A surface that mixes oily side chains, exposed tyrosines and charged groups poses an awkward chemical problem: a binder has to cover the greasy parts without stranding polar atoms away from water. The target here, a transposase family protein from the Cardinium endosymbiont of Tipula unca, offers such a surface. The binder is a 120-residue nanobody. All the structures and outcomes that follow are computed predictions, plausible but not checked by measurement.

The target, possibly a single domain of the protein: MALTYKKLSKYPHSLRRLVGIELSQLNAILTSLTPIWSKHLRNSYDRPGRYYKHDLGSMVSLLLIYYRSYTTQEFVGYLFDLDKSNVCRIIKKLEPLLASRF

The starting nanobody: QVQLQESGGGLVQPGGSLRLSCAASGSNFRIYTLGWYRQAPGKQREQVATIYSLGHANYADSVKGRFTISRDNAKNTVYLQMNSLKPEDTAVYYCNARPFLRLFGGYDSWGQGTQVTVSS

The predicted pose of the binder on its target:
């Protein structure tokens, strides 16, 4: 049973301890990032199968847990049911978007 | 907060190479976006290169193809390999660390700078 943004958001205390910010702050990030991400998907690099398994909230949560917990990409991949290569791709794509805005 | 110490600057002839290093202490290096900036006399400080935790890098147009930024998270160090140096690269080079997410708190940290002089 994979972690998701939906699961995490049901338990705001646990979310804060895992991702390092409050649920309201995470939601504000997602609201700000959603139009940028939607534009990115419309303009996506055109390799078939390069769509994302998880919603934006789950991918951002994965990235924050990775940085907050000081753990490996393999470990967060286990939590979110993704292999290391997909975790790496998610982080590489989202990190510049988050770092430049927040 | 992280503390930064640059090294590797010096005098070099045009066409030569230098490797700058910046050692970080005082906090978890992985959470920072790292960068090199430079300031020539009478000019504003400008970005040279930045590098994210997983190694994605951005470069100023004036240095693309000549400079390479890299980071070693195990050694808490960021590097700038400078090849094909030109007189216009003469400046004080500063290391910068910016928190990945400002909501975690903190401000940019800067090193003291290292002088690079390219002259025949």

Residues are numbered sequentially along each chain, with no antibody numbering scheme. The nanobody's binding loops are called CDR1, CDR2 and CDR3.

What does F100P do to the starting design? It puts proline in place of CDR3's Phe100, whose contacts are unknown because the starting nanobody cannot be placed reliably on the target.

Prediction: Computed binding goes up, and F100P is carried forward. The nanobody now has a defined position, with Pro100 against the target's Tyr67. Proline restricts the backbone, so it may hold the loop in a shape that fits.

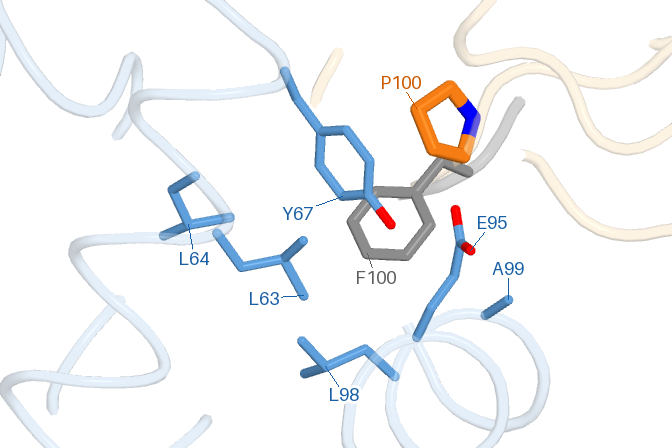
F100P, with the old side chain in gray, the new one in orange, and target residues including Leu64, Tyr67 and Leu98 in blue. In every panel, a dashed line is a polar contact in that particular model; only those that persist from model to model count as bonds in the text.

How does I31H fare? In CDR1, Ile31 rests against the target's Tyr67, and histidine replaces its branched hydrocarbon with a polar ring.

Prediction: Predicted binding is essentially unchanged, so Ile31 stays. His31 reaches the target's Tyr66, Tyr67 and Tyr70, while the binder's Leu101 and Phe104 leave Tyr67 for the target's Leu64 and Gly20, respectively. The gains and losses may simply cancel.

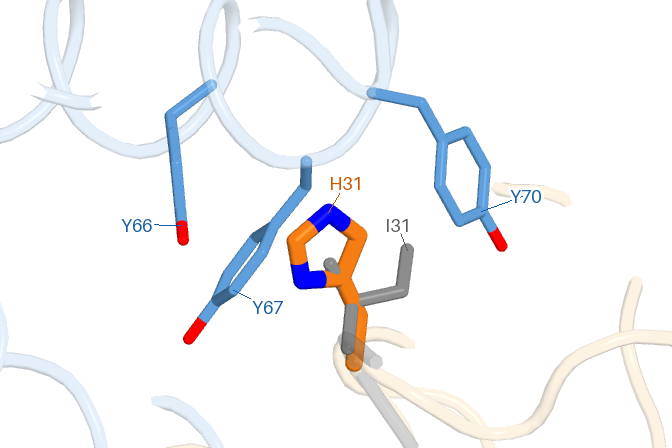
I31H beside the target's Tyr66, Tyr67 and Tyr70.

What about R30Y, next door? The binder's Arg30 lies against the target's Tyr66 and Tyr70, and hydrogen-bonds to Tyr66 and the backbone of Thr71.

Prediction: The variant scores far below the best design so far, and no dependable binding arrangement emerges. Tyrosine probably cannot match arginine's flexible reach and its ability to donate several hydrogen bonds.

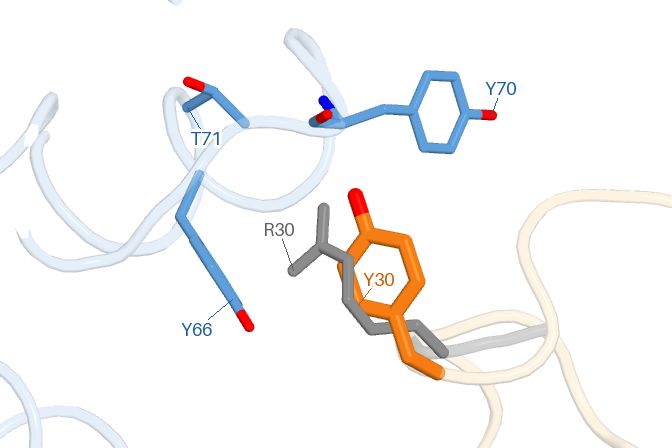
R30Y with the target's Tyr66, Tyr70 and Thr71.

What happens when L101K brings a positive charge into CDR3? Leu101 touches the target's Tyr67, Leu98 and Phe102.

Prediction: The predicted effect is strongly negative. The nanobody loses its well-defined placement, plausibly because lysine's charge is costly to bury among these largely nonpolar side chains.

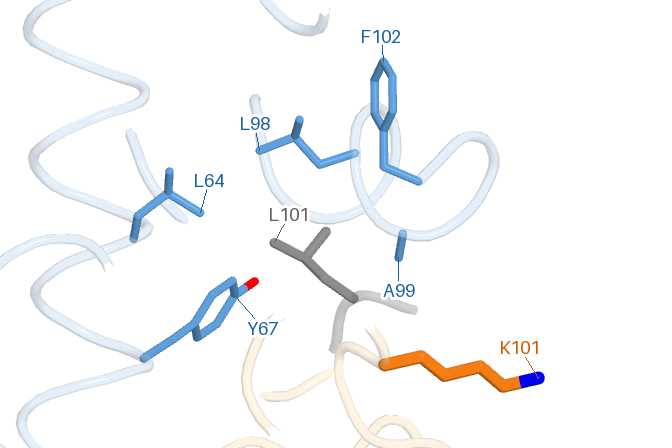
L101K laid onto the earlier design's pose, near the target's Tyr67, Leu98 and Phe102.

How does L101Y compare? It offers the same target residues, Tyr67, Leu98 and Phe102, an uncharged aromatic ring in place of leucine.

Prediction: This design is inferior by the score, and Leu101 stays. Tyr101 only grazes the target's Tyr67 and Arg68, and the binder's Phe104 loses contact with Tyr67. A hydrogen bond appears between the binder's Asn28 and the target's Tyr70, but apparently does not make up for a ring that fits poorly where leucine sat.

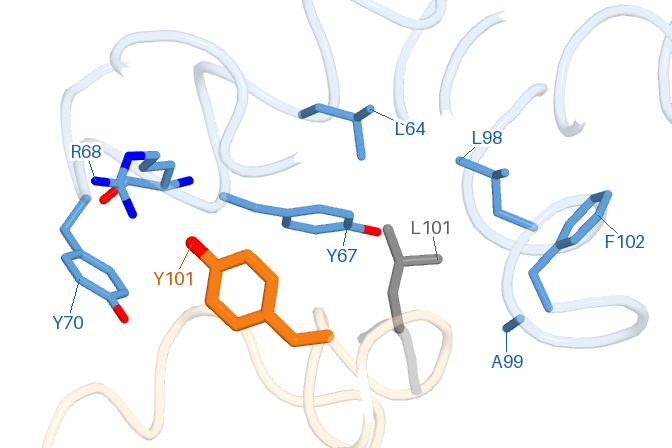
L101Y among target residues including Tyr67, Arg68, Leu98 and Phe102.

What follows from R102Y? In CDR3, Arg102 leans on the target's Phe102, which happens to share its number, and their backbones form a hydrogen bond.

Prediction: Predicted binding is improved, making F100P+R102Y the best design so far. Tyr102 keeps both interactions, while the binder's Leu101 gains contact with the target's Leu64, and its Phe104 with the target's Gly20. The stiffer ring may help seat the whole loop.

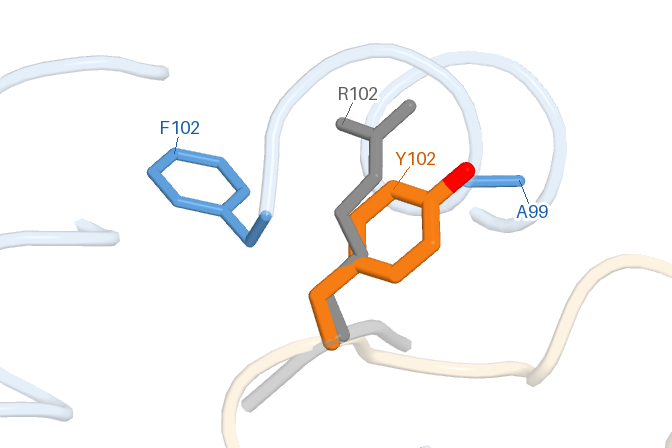
R102Y next to the target's Ala99 and Phe102.

What if P100Y returns an aromatic ring to binder position 100? The proline there contacts the target's Tyr67.

Prediction: Computed binding goes down sharply. Tyr100 touches the target's Leu63, Tyr67, Glu95, Leu98 and Ala99 and hydrogen-bonds to the backbone at Glu95 and Ser100. In CDR2, however, Ser53 loses a hydrogen bond to Glu95, and Leu54 leaves the target's Gln73 and Cys88. The bulky ring seems to win its own contacts by displacing another loop.

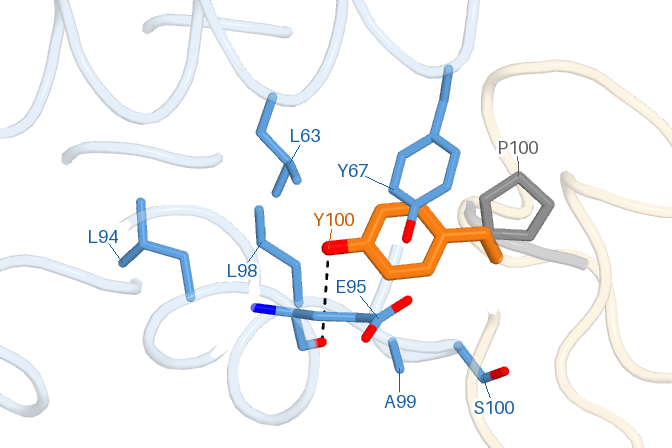
P100Y with target residues including Leu63, Tyr67, Glu95 and Ser100.

How does CDR2 respond to S53H? Its small Ser53 hydrogen-bonds to the target's Glu95 through both backbone and side chain.

Prediction: The mutant is far inferior by the score. His53 touches and hydrogen-bonds to the target's Tyr66 instead. All three loops lose something: Arg30 parts from the target's Tyr70, Leu54 from its Gln73, and Leu101 from its Leu64. Histidine is probably too large to hold the glutamate as serine does.

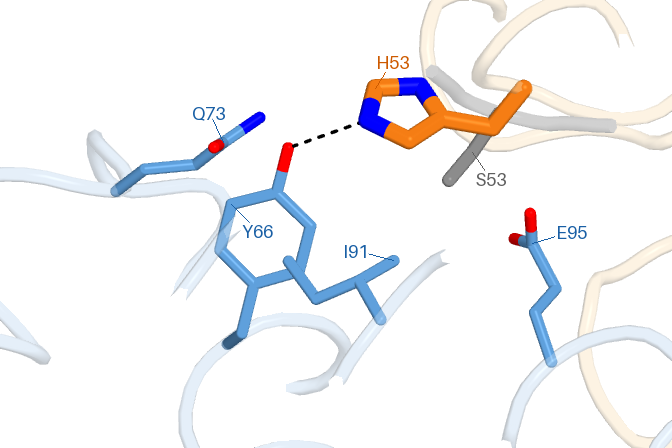
S53H amid the target's Tyr66, Gln73, Ile91 and Glu95.

What does N28L change? Asn28, a polar residue in CDR1, makes only glancing contact with the target's Tyr70.

Prediction: Computed binding stays about level, and the mutation is not kept. Leu28 does settle against Tyr70, but this contact may be too peripheral to matter much.

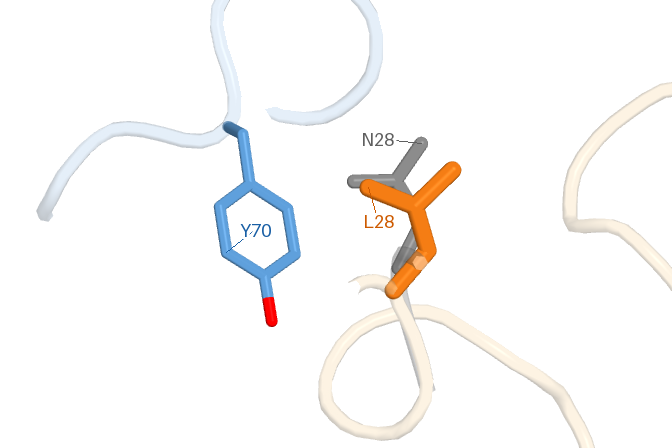
N28L alongside the target's Tyr70.

What is the effect of Y102M? It trades a ring for a flexible, sulfur-containing chain where the binder's Tyr102 meets the target's Phe102 and shares a backbone hydrogen bond with it.

Prediction: Predicted binding is greatly reduced. Met102 hardly reaches Phe102. The binder's Leu103 loses its own backbone bond to that residue and its contact with the target's Ile29, and Phe104 leaves the target's Gly20. Arginine and tyrosine both carry flat groups, which may brace this stretch against the target in a way methionine cannot.

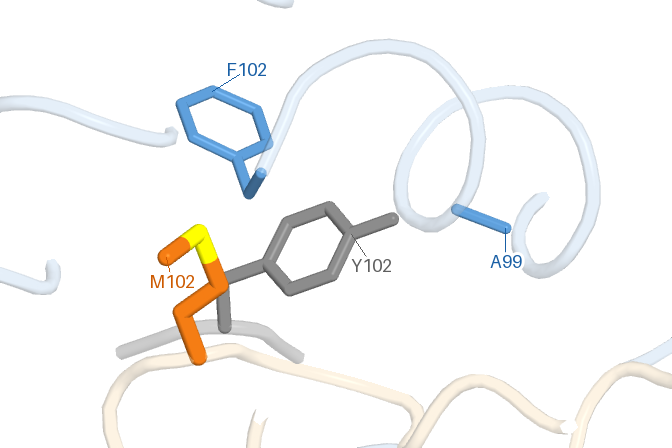
Y102M near the target's Ala99 and Phe102.

How does L54E play out? In CDR2, Leu54 nestles among the target's Gln73, Cys88, Ile91 and Lys92, and glutamate introduces a negative charge.

Prediction: It scores far below the best design so far, with no trustworthy arrangement of the complex. Despite the nearby lysine, this spot probably acts as a hydrophobic pocket, where a carboxylate would pay heavily for shedding water.

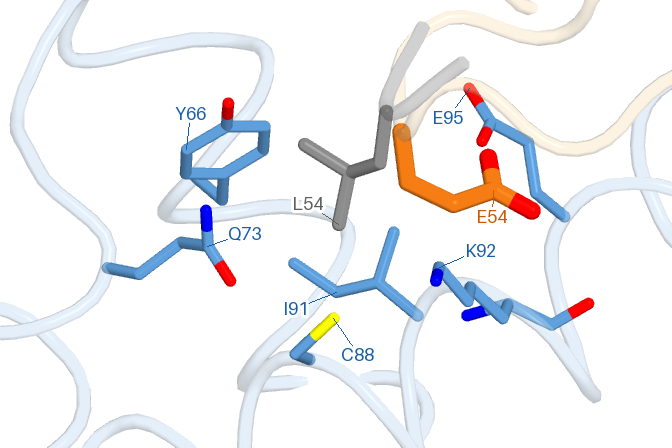
L54E superimposed on the earlier design's pose, with the target's Gln73, Cys88, Ile91 and Lys92.

What comes of Y52V? The ring of Tyr52, in CDR2, lies across the target's Glu95 and Pro96, and valine is shorter and branched.

Prediction: There is a large drop in computed binding. Val52 retains Glu95 but misses Pro96. The binder's His56 now touches Pro96 and its Leu54 backbone bonds to Glu95, yet Leu54 loses the target's Gln73 and Cys88, and Arg30 loses the target's Tyr70. Without the broad ring as a support, the nanobody appears to shift.

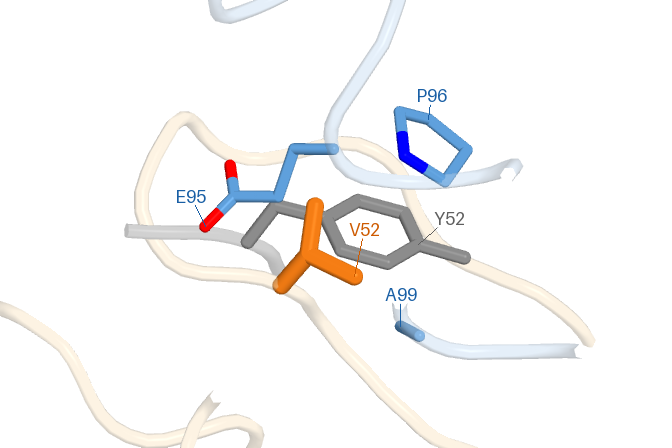
Y52V with the target's Glu95, Pro96 and Ala99.

Where does L103F lead? In CDR3, Leu103 contacts the target's Ile29 and makes a backbone-to-backbone hydrogen bond with the target's Phe102.

Prediction: The predicted effect is negative, so leucine remains. Phe103 spreads over the target's Ile21, Gln25, Ile29 and Phe102, but the hydrogen bond is gone. Making room for the ring likely pulls the backbones out of alignment.

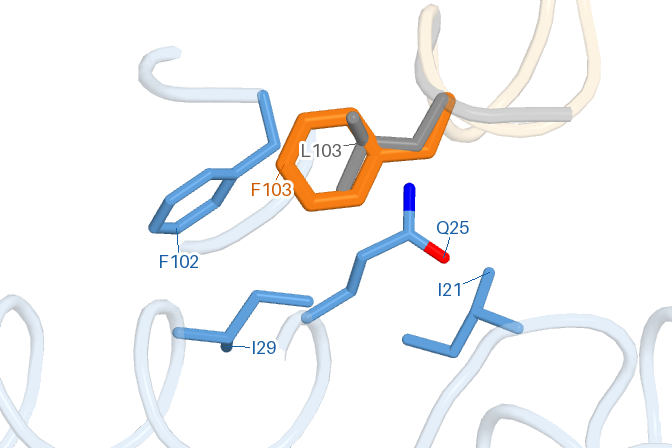
L103F among the target's Ile21, Gln25, Ile29 and Phe102.

What does Y52N do? This trial puts a small polar amide where the binder's Tyr52 covers the target's Glu95 and Pro96.

Prediction: Predicted binding is much reduced, and the nanobody's position becomes uncertain. Taken with valine, this suggests that neither a polar group nor a small greasy one replaces tyrosine's flat surface.

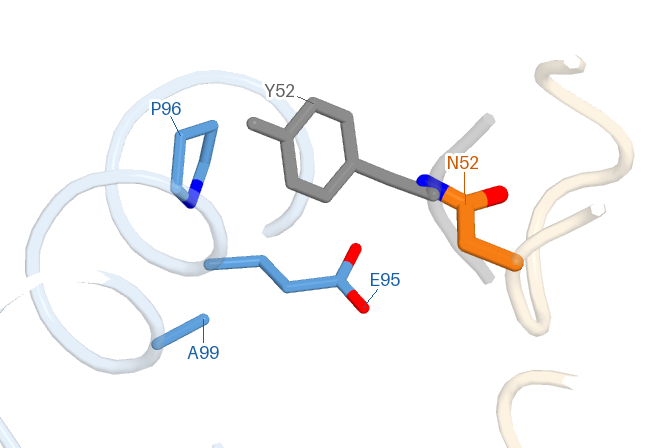
Y52N beside the target's Glu95, Pro96 and Ala99.

What happens with L101G, which removes a side chain altogether? In the best design so far, Leu101 touches the target's Leu64, Tyr67 and Leu98.

Prediction: The result is far inferior by the score, with no convincing placement on the target. Glycine presumably leaves the hydrophobic patch uncovered and loosens CDR3 as well.

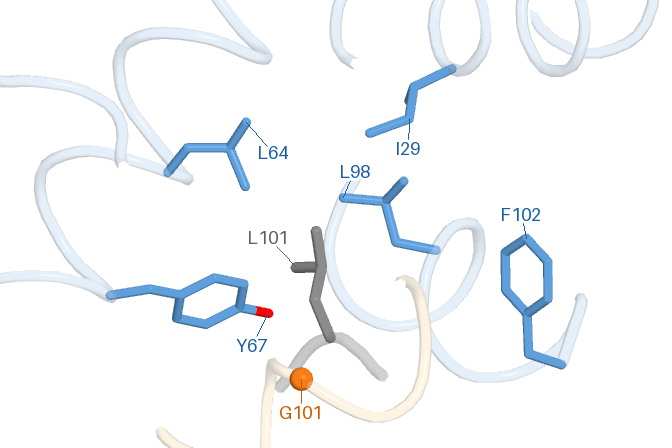
L101G mapped onto the earlier design's pose, near the target's Leu64, Tyr67 and Leu98.

How does H56N fare? In CDR2, His56 sits against the target's Lys92 and hydrogen-bonds to its backbone.

Prediction: The variant scores above the best design so far, and H56N joins F100P+R102Y. Asn56 makes the same interactions with Lys92, so the contacts do not explain the gain.

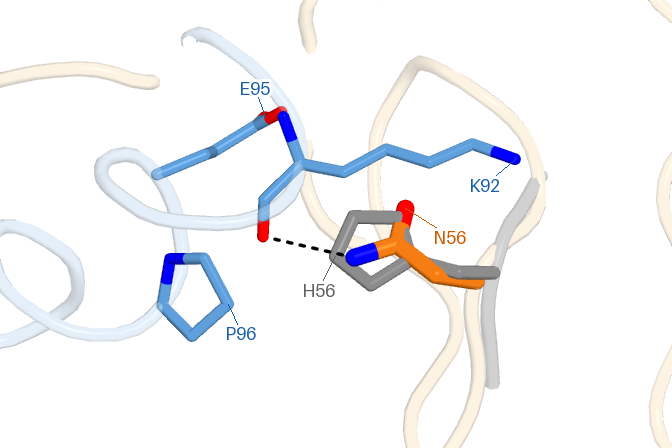
H56N with the target's Lys92, Glu95 and Pro96.

What about L54S? A small, uncharged hydroxyl side chain replaces the binder's Leu54, which contacts the target's Gln73, Cys88, Ile91 and Lys92.

Prediction: Computed binding falls steeply. Of those neighbors Ser54 keeps only Lys92, although its backbone and side chain both hydrogen-bond to the target's Glu95. The binder's Tyr52 gains the target's Ala99, while Ile31 loses the target's Tyr70. The new hydrogen bonds seem a poor exchange for a filled pocket.

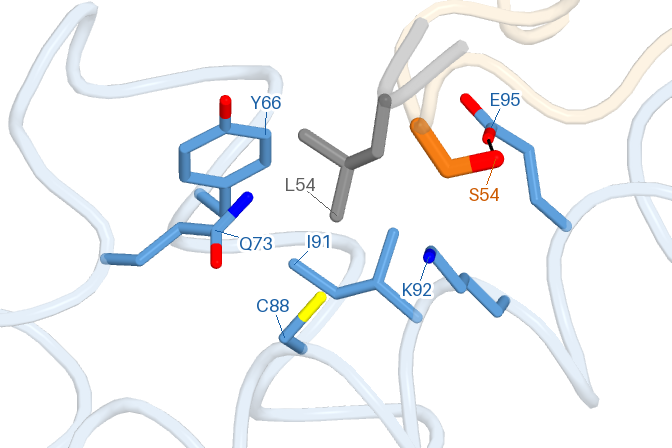
L54S amid the target's Gln73, Cys88, Ile91, Lys92 and Glu95.

The best design overall is F100P+R102Y+H56N, which scores far above the start and has a confidently predicted interface.

Its sequence: QVQLQESGGGLVQPGGSLRLSCAASGSNFRIYTLGWYRQAPGKQREQVATIYSLGNANYADSVKGRFTISRDNAKNTVYLQMNSLKPEDTAVYYCNARPPLYLFGGYDSWGQGTQVTVSS

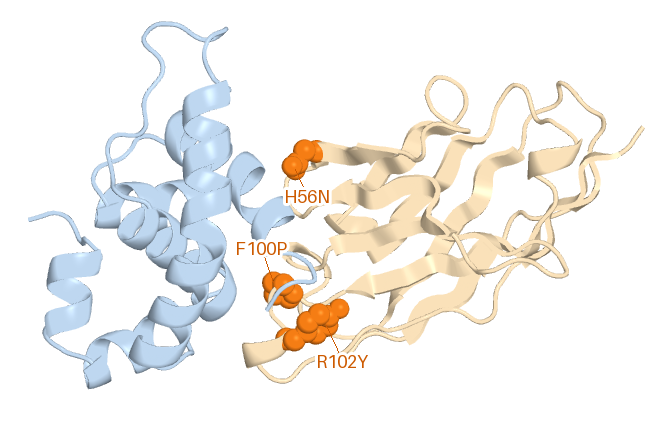
The whole final complex, with the target in pale blue, the binder in pale orange and the side chains changed by F100P+R102Y+H56N as orange spheres.

So what does this target want from a binder? In CDR3, the predictions favor proline at 100 against the target's Tyr67, leucine at 101 against its Leu64 and Phe102, and a flat side chain at 102, with tyrosine the best of those tried. The binder's Tyr102 and Leu103 both pair their backbones with the target's Phe102. Also in this loop, Arg98 bonds to the target's Ser100 and Phe104 covers its Gly20, Ile21 and Tyr67, though neither position is varied here.

In CDR2, the predictions favor a broad ring at 52 over the target's Pro96, a small hydrogen-bond donor at 53 for its Glu95, leucine at 54 in the pocket by its Cys88 and Ile91, and asparagine over histidine at 56. In CDR1, they favor arginine at 30 for its bonds to the target's Tyr66 and Thr71, while positions 28 and 31 each tolerate the one alternative tried.

The predictions argue against charged or tiny residues at binder positions 54 and 101, small ones at 52, methionine at 102, and aromatic rings at 30, 53, 100, 101 and 103. Extra contacts at one residue tend not to raise predicted binding when they cost a backbone hydrogen bond or draw the binder's Leu54 out of its pocket.